Target, the LuxR-type helix-turn-helix domain of the Pseudomonas aeruginosa quorum-sensing regulator RhlR: LMSNPVCLSHREREILQWTADGKSSGEIAIILSISESTVNFHHKNIQKKFDAPNKTLAAAYAAALG

Starting design, an 83-residue minibinder: SNDDDDDIAWNASSQRISGVIGELLDAIDDGAPPSVIEKYIRRLRGLSDEPDFRKVLRSVIKMLGPNNPELVAILKEILAEVA

Folding the sequences together gives this model.
């Protein structure tokens, strides 16, 4: 029942969707009213969650956003 | 590998530390009540036995710098208490 291999927080999902839409970290920071360093921190956490199968993660990002 | 992949498996706790910091940061940014912020601080302190705890906190302080002064103040206080 808890077999979800990657769990993205609500904020992490928001950031990934804007990234897929082509927004820069600075643009995302403005959109979400948070600092650009906060956006970069979340990008890093997302990358760590997916680090072990990076190529597979590109497909998983697309599926999770879809 | 230069212990990166094995450390990632062994560093599941580093991922947990970073995750709790992310939740604390989001709570601060959202203006959460002090009881919610204190809950995340307590969870973060509960991870202080992890082998990379201080290293992760210092890395986050450097990354988040002057742009996140409330979070950084909290992390520095925790580092002072753990030292």

The site follows a helical stretch of the target from Ser37 to Lys49, with Phe41 amid polar and basic side chains. Target Ser9, Arg11, Ile34 and Ser35 flank it. The binder faces this surface mainly with helices 2 and 4.

All structures and changes in binding here come from computation, not measurement. Each variant is built on the reference, the best design so far, and compared with it. Substitutions always belong to the binder.

## Variant 1: Ser18Tyr/Ile21Tyr/Leu25Gln

On binder helix 2, Ser18 hydrogen-bonds to target Asn45, Ile21 rests on target Phe41, and Leu25 lies against target Thr38 and Phe41. With Ser18Tyr/Ile21Tyr/Leu25Gln, the modelled complex seems far more loosely bound. No reliable pose emerges. Added bulk and lost hydrophobic packing are both plausible causes.

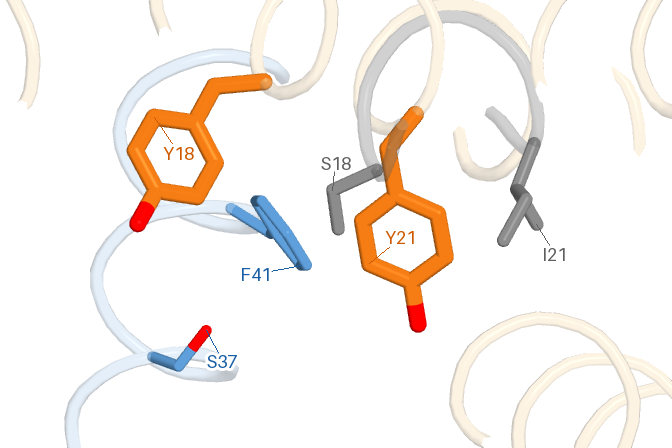
Ser18Tyr and Ile21Tyr near target Ser37 and Phe41, with the old binder overlaid on the new pose, old side chains gray, new ones orange and target residues blue. These views use one predicted model apiece and draw its polar contacts as dashes; some don't hold up in repeat predictions, and the text doesn't count them.

## Variant 2: Gln15Glu/Asp29Ser/Val60Trp

Binder Gln15 grazes target Lys48 and Lys49, Asp29 sits against target Ile34, and Val60 meets target Phe41. In summary, the combination is a large predicted setback. The binder's placement becomes uncertain, perhaps because tryptophan is too large for the space beside Phe41.

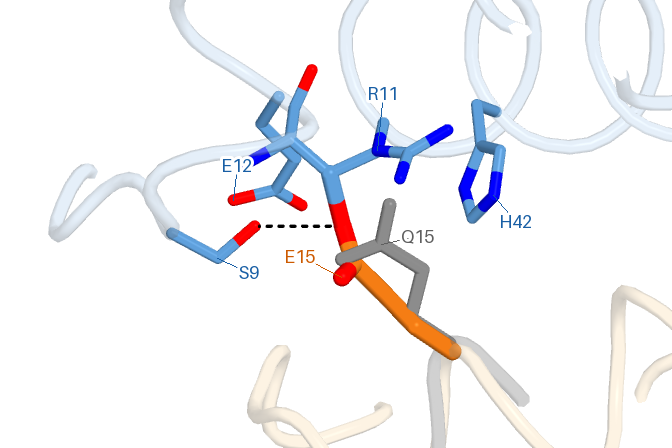
Gln15Glu with target Ser9, Arg11, Glu12 and His42, the old binder overlaid on the new pose.

## Variant 3: Gln15Ala/Val60Tyr/Asn67His

Binder Gln15 again starts near the target lysines and Val60 on target Phe41, while Asn67 touches target Ser35. The prediction marks this as probably a worse binder. It yields no dependable contacts. Crowding at position 60 is again a suspect, though the other substitutions may contribute.

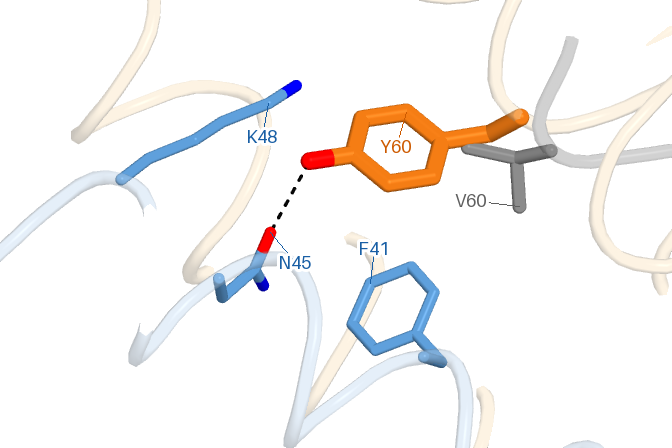
Val60Tyr with target Phe41, Asn45 and Lys48.

## Variant 4: Leu64Tyr

Binder Leu64, on helix 4, lies against target Ser37 and Phe41. Consider Leu64Tyr, which tends to worsen predicted binding. The tyrosine meets target Asn40 and Phe41, and the pose shifts. Binder Asp29 gains hydrogen bonds to target Ser35 and Thr38, but binder Leu25 leaves Thr38, Met63 leaves Phe41, and Asp30 loses its salt bridge to target Arg11. The larger ring appears to displace the binder at a cost the new bonds do not repay.

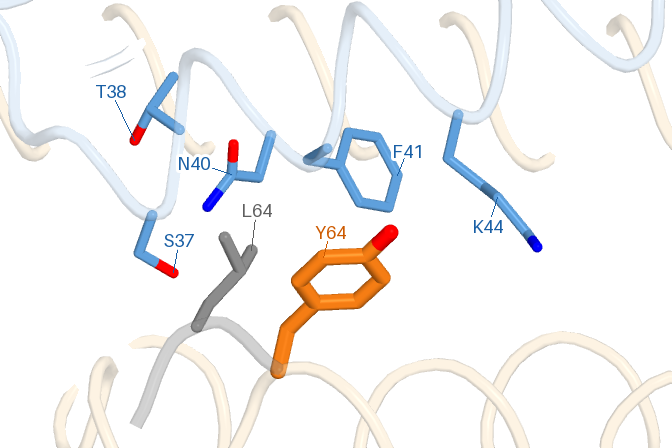
Leu64Tyr with target Ser37, Thr38, Asn40, Phe41 and Lys44.

## Variant 5: Asp5Asn/Asp29Val/Leu64Ser

Binder Asp5 has no lasting target contact, Asp29 touches target Ile34, and Leu64 covers target Ser37 and Phe41. Swapped into the reference, these substitutions impair predicted binding. The pose is unresolved. Serine probably leaves bare the surface that leucine covered, although its effect is not isolated.

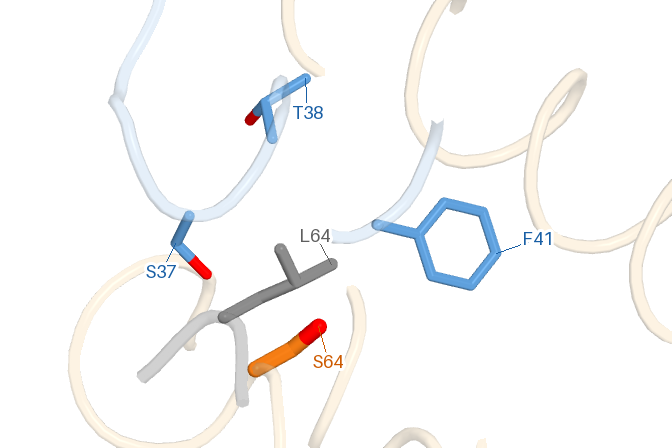
Leu64Ser with target Ser37, Thr38 and Phe41.

## Variant 6: Val60Phe

Binder Val60, the helix 4 residue against target Phe41, now changes alone. With Val60Phe, the complex is predicted to be far more loosely bound. No trustworthy pose remains. Alongside the tryptophan and tyrosine variants, this suggests that position 60 lacks room for an aromatic ring, even opposite an aromatic partner.

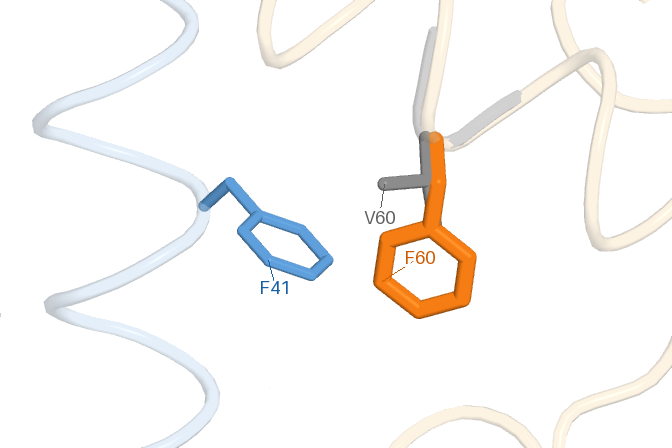
Val60Phe and target Phe41, the old binder overlaid on the new pose.

## Variant 7: Asp4Glu/Ala9Glu/Arg54Lys

None of these binder residues is in steady contact with the target. The computed result is a setback. The replacements make no steady contact either. Elsewhere, binder Gln15 hydrogen-bonds to the backbone of target Lys48, and binder Asp26 to target Ser9. Binder Asp29 takes over the salt bridge to target Arg11 from Asp30 and leaves target Ile34, while binder Leu25 leaves target Thr38. How the substitutions cause this is unclear.

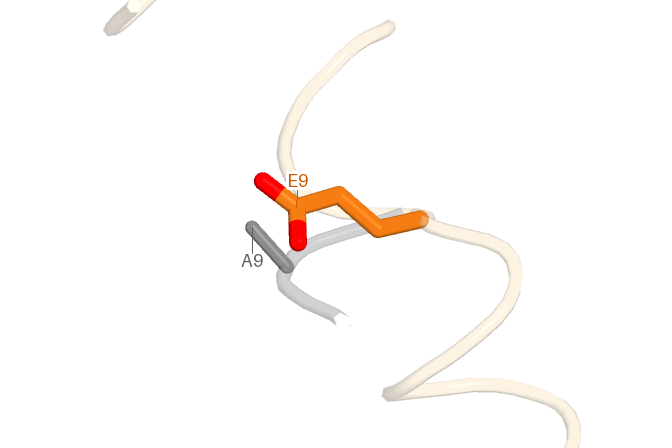
Ala9Glu, the old binder overlaid on the new pose, with no target residue close enough to draw.

## Variant 8: Met63Leu

Binder Met63 reaches from helix 4 to target Phe41 and Lys44. By prediction, Met63Leu is probably a worse binder. Leucine keeps only Phe41. Binder Asp3 and Asp6 gain salt bridges to target Lys44 and Lys48, and binder Ser18 meets Phe41, but binder Asp29 leaves target Ile34 and Asn68 loses its bond to target Ser37. Methionine's longer, flexible chain may fit better than a branched one.

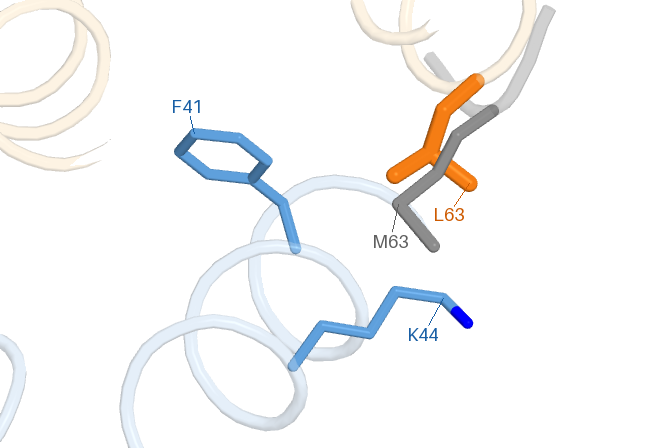
Met63Leu with target Phe41 and Lys44.

## Variant 9: Gly22Arg/Leu25Ile/Leu64Phe

Binder Gly22 skims target Phe41 and His42. Binder Leu25 and Leu64 both touch Phe41, along with target Thr38 and Ser37 respectively. This combination tends to worsen modelled binding greatly. The binder finds no clear placement. Arginine may not fit where glycine sat, and a ring at position 64 may repeat the trouble with tyrosine.

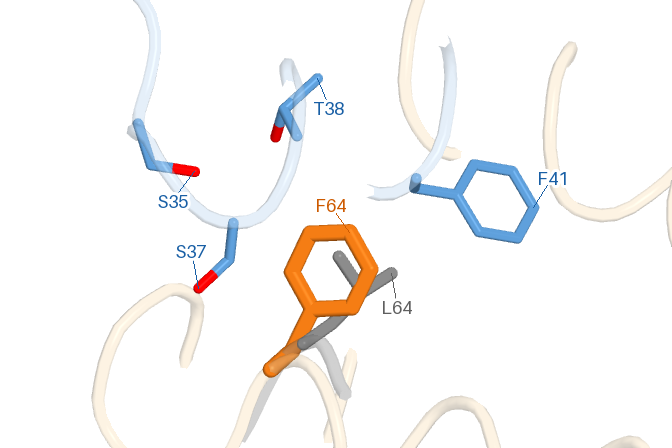
Leu64Phe with target Ser35, Ser37, Thr38 and Phe41.

## Variant 10: Leu25Ile/Asp29Asn/Asn68Asp

Binder Leu25 contacts target Thr38 and Phe41, Asp29 contacts target Ile34, and loop residue Asn68 hydrogen-bonds to target Ser35, Ser37 and Thr38. Placed in the reference, the substitutions are expected to impair binding. Ile25 and Asn29 keep the old partners, but Asp68 bonds only to Ser35. Binder Leu64 trades Phe41 packing for a backbone hydrogen bond to Ser37, and binder Asn67 leaves Ser35. Aspartate lacks asparagine's donor group, which may explain the loss.

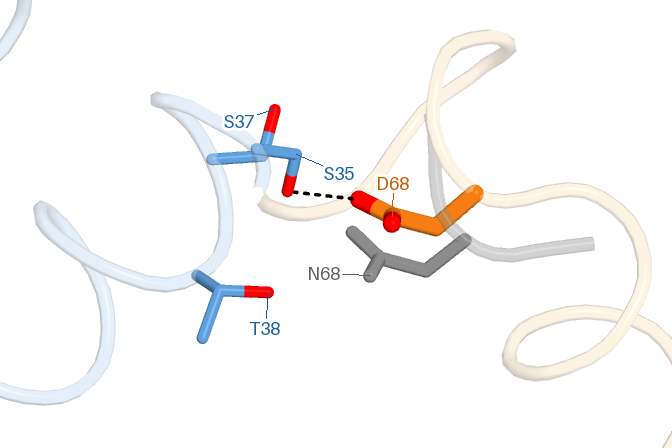
Asn68Asp with target Ser35, Ser37 and Thr38.

## Variant 11: Asn68Gln

Binder Asn68, bonded to target Ser35, Ser37 and Thr38, grows by one methylene. With Asn68Gln, the computed complex seems more loosely bound. Its pose is uncertain. Since the amide is retained, reach and geometry probably matter here too.

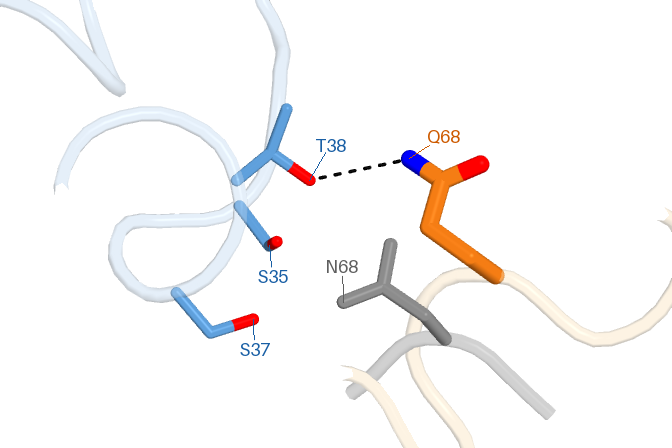
Asn68Gln with target Ser35, Ser37 and Thr38.

## Variant 12: Val60Ala/Met63Ile/Leu64Phe

These residues of binder helix 4 all touch target Phe41, with Met63 also reaching target Lys44 and Leu64 target Ser37. Together the substitutions amount to a large predicted setback. No contacts can be assigned reliably. Branching at 63 and a ring at 64 echo earlier losses, but alanine's part cannot be separated.

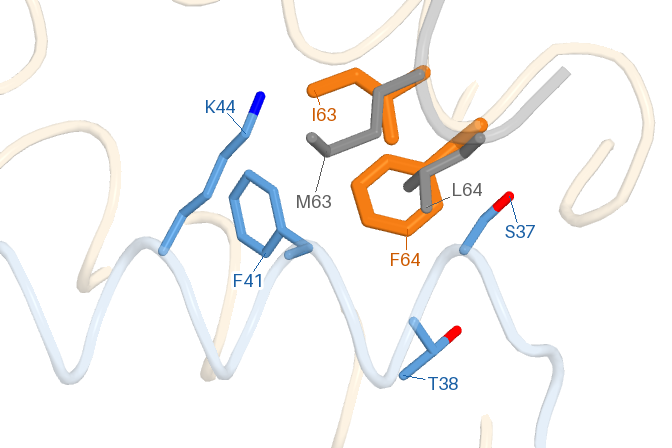
Leu64Phe and Met63Ile with target Ser37, Thr38, Phe41 and Lys44.

## Variant 13: Asp5Lys/Asp29Met/Met63Asp

Binder Asp5 has no regular partner, Asp29 lies on target Ile34, and Met63 spans target Phe41 and Lys44. The modelled variant is probably a worse binder. It settles into no convincing pose. A carboxylate beside Phe41 may be costly, as may removing acidic residues elsewhere when the site is basic.

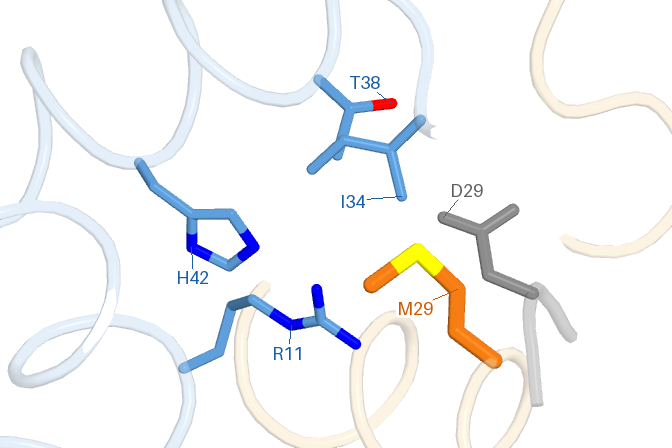
Asp29Met with target Arg11, Ile34, Thr38 and His42.

## Variant 14: Gln15Leu/Leu25Ile/Ile41Ala

Binder Gln15 only brushes target Lys48 and Lys49, and Leu25 meets target Thr38 and Phe41. The binder's own Ile41, on helix 3, has no steady target contact. This set tends to improve predicted binding, and it becomes the reference.

Leu15 lies against target Asn45, Lys48 and Lys49. Ile25 keeps only Thr38, Ala41 stays out of contact, and binder Ser18 gains packing with target Phe41. Leucine plausibly suits the hydrocarbon stems of the lysines, though no variant tests it alone.

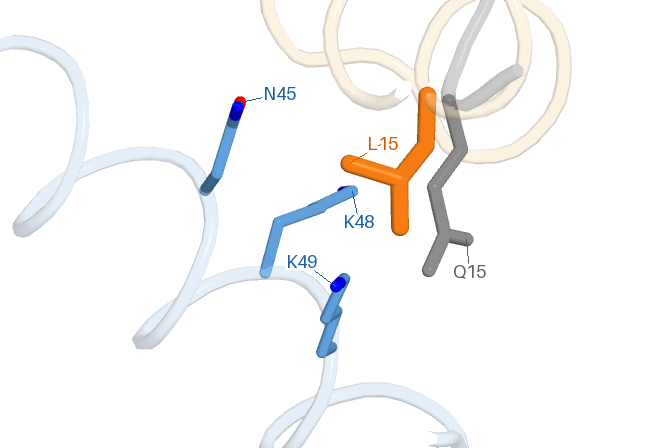
Gln15Leu with target Asn45, Lys48 and Lys49.

## Variant 15: Glu23Asp/Val60Ala/Lys76Arg

Binder Val60 rests on target Phe41, while Glu23 and Lys76 have no persistent target partners. Swapped into the reference, the substitutions boost predicted binding, and all are carried forward.

Asp23 grazes target Ser9, Ala60 only skims Phe41, and Arg76 makes no steady contact. Binder Leu15, Ser18 and Met63 lose packing with target Asn45, Phe41 and Asn40 respectively, so the contacts do not explain the gain. A smaller residue at 60 may ease crowding, which would imply that variant 12 suffers from its other substitutions.

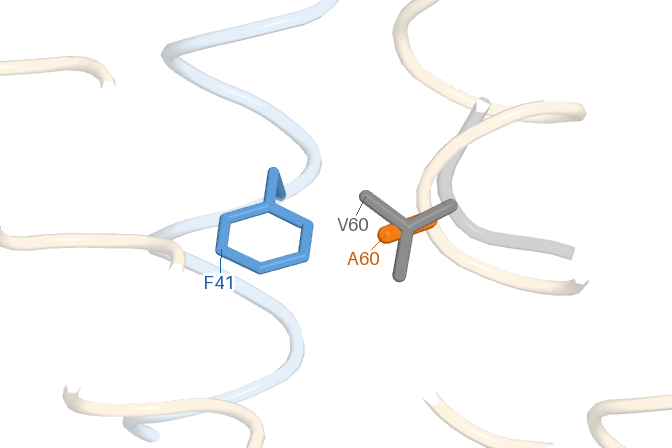
Val60Ala with target Phe41.

## Variant 16: Gly19Ser

Binder Gly19, on helix 2, lightly touches target Asn45. With Gly19Ser, the modelled complex seems more tightly bound, and the substitution is kept. Serine only brushes target Asn45 and Lys49, and binder Met63 loses contact with target Lys44. The contacts offer little explanation, but replacing flexible glycine may steady the helix.

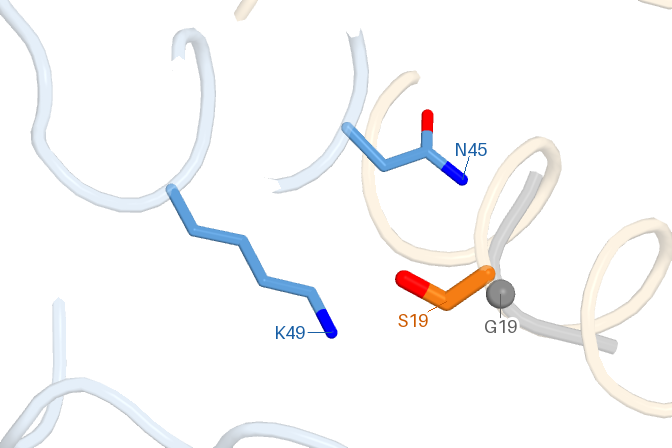
Gly19Ser with target Asn45 and Lys49.

## The final design and the target's preferences

Variant 16 is the best design overall: SNDDDDDIAWNASSLRISSVIGDLIDAIDDGAPPSVIEKYARRLRGLSDEPDFRKVLRSAIKMLGPNNPELVAILREILAEVA

It carries Gln15Leu/Gly19Ser/Glu23Asp/Leu25Ile/Ile41Ala/Val60Ala/Lys76Arg and is predicted to bind far better than the start, with a confidently modelled interface.

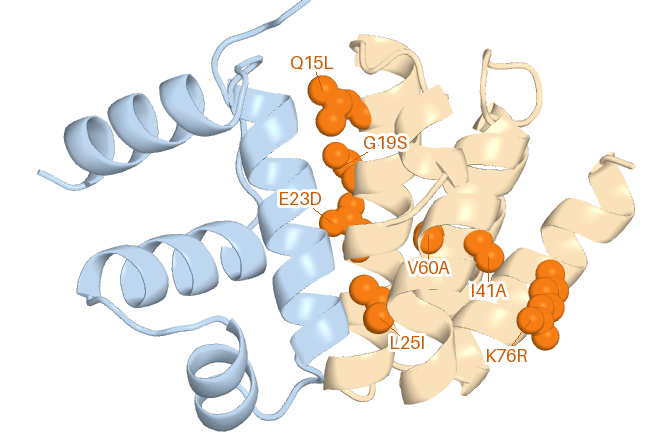
The final complex, with the target pale blue, the binder pale orange and side chains that differ from the start as orange spheres.

The predictions favor nonaromatic hydrophobic side chains around target Phe41 and Thr38, supplied by binder Ile21, Ile25, Met63 and Leu64, with a small residue at 60. Near target Lys48 and Lys49 they favor the set containing Leu15, with binder Trp10 also against Lys48. Serine is preferred to glycine at 19, beside binder Ser18 and its hydrogen bonds to target Asn45.

Acidic binder residues complement the basic rim: Asp26 and Asp30 pair with target Arg11, Asp26 also bonds to target His42, and Asp5 pairs with target Lys44. Binder Asp29 and Asn67 cover target Ile34 and Ser35. Asparagine remains the best-supported choice at 68, although its starting hydrogen bonds are not among the final contacts.

The predictions argue against aromatic rings at 60 or 64, leucine at 63 and glutamine at 68. Less certainly, because they appear only in combinations, bulky residues at 18, 21 or 22 and polar ones at 25, 63 or 64 are also disfavored.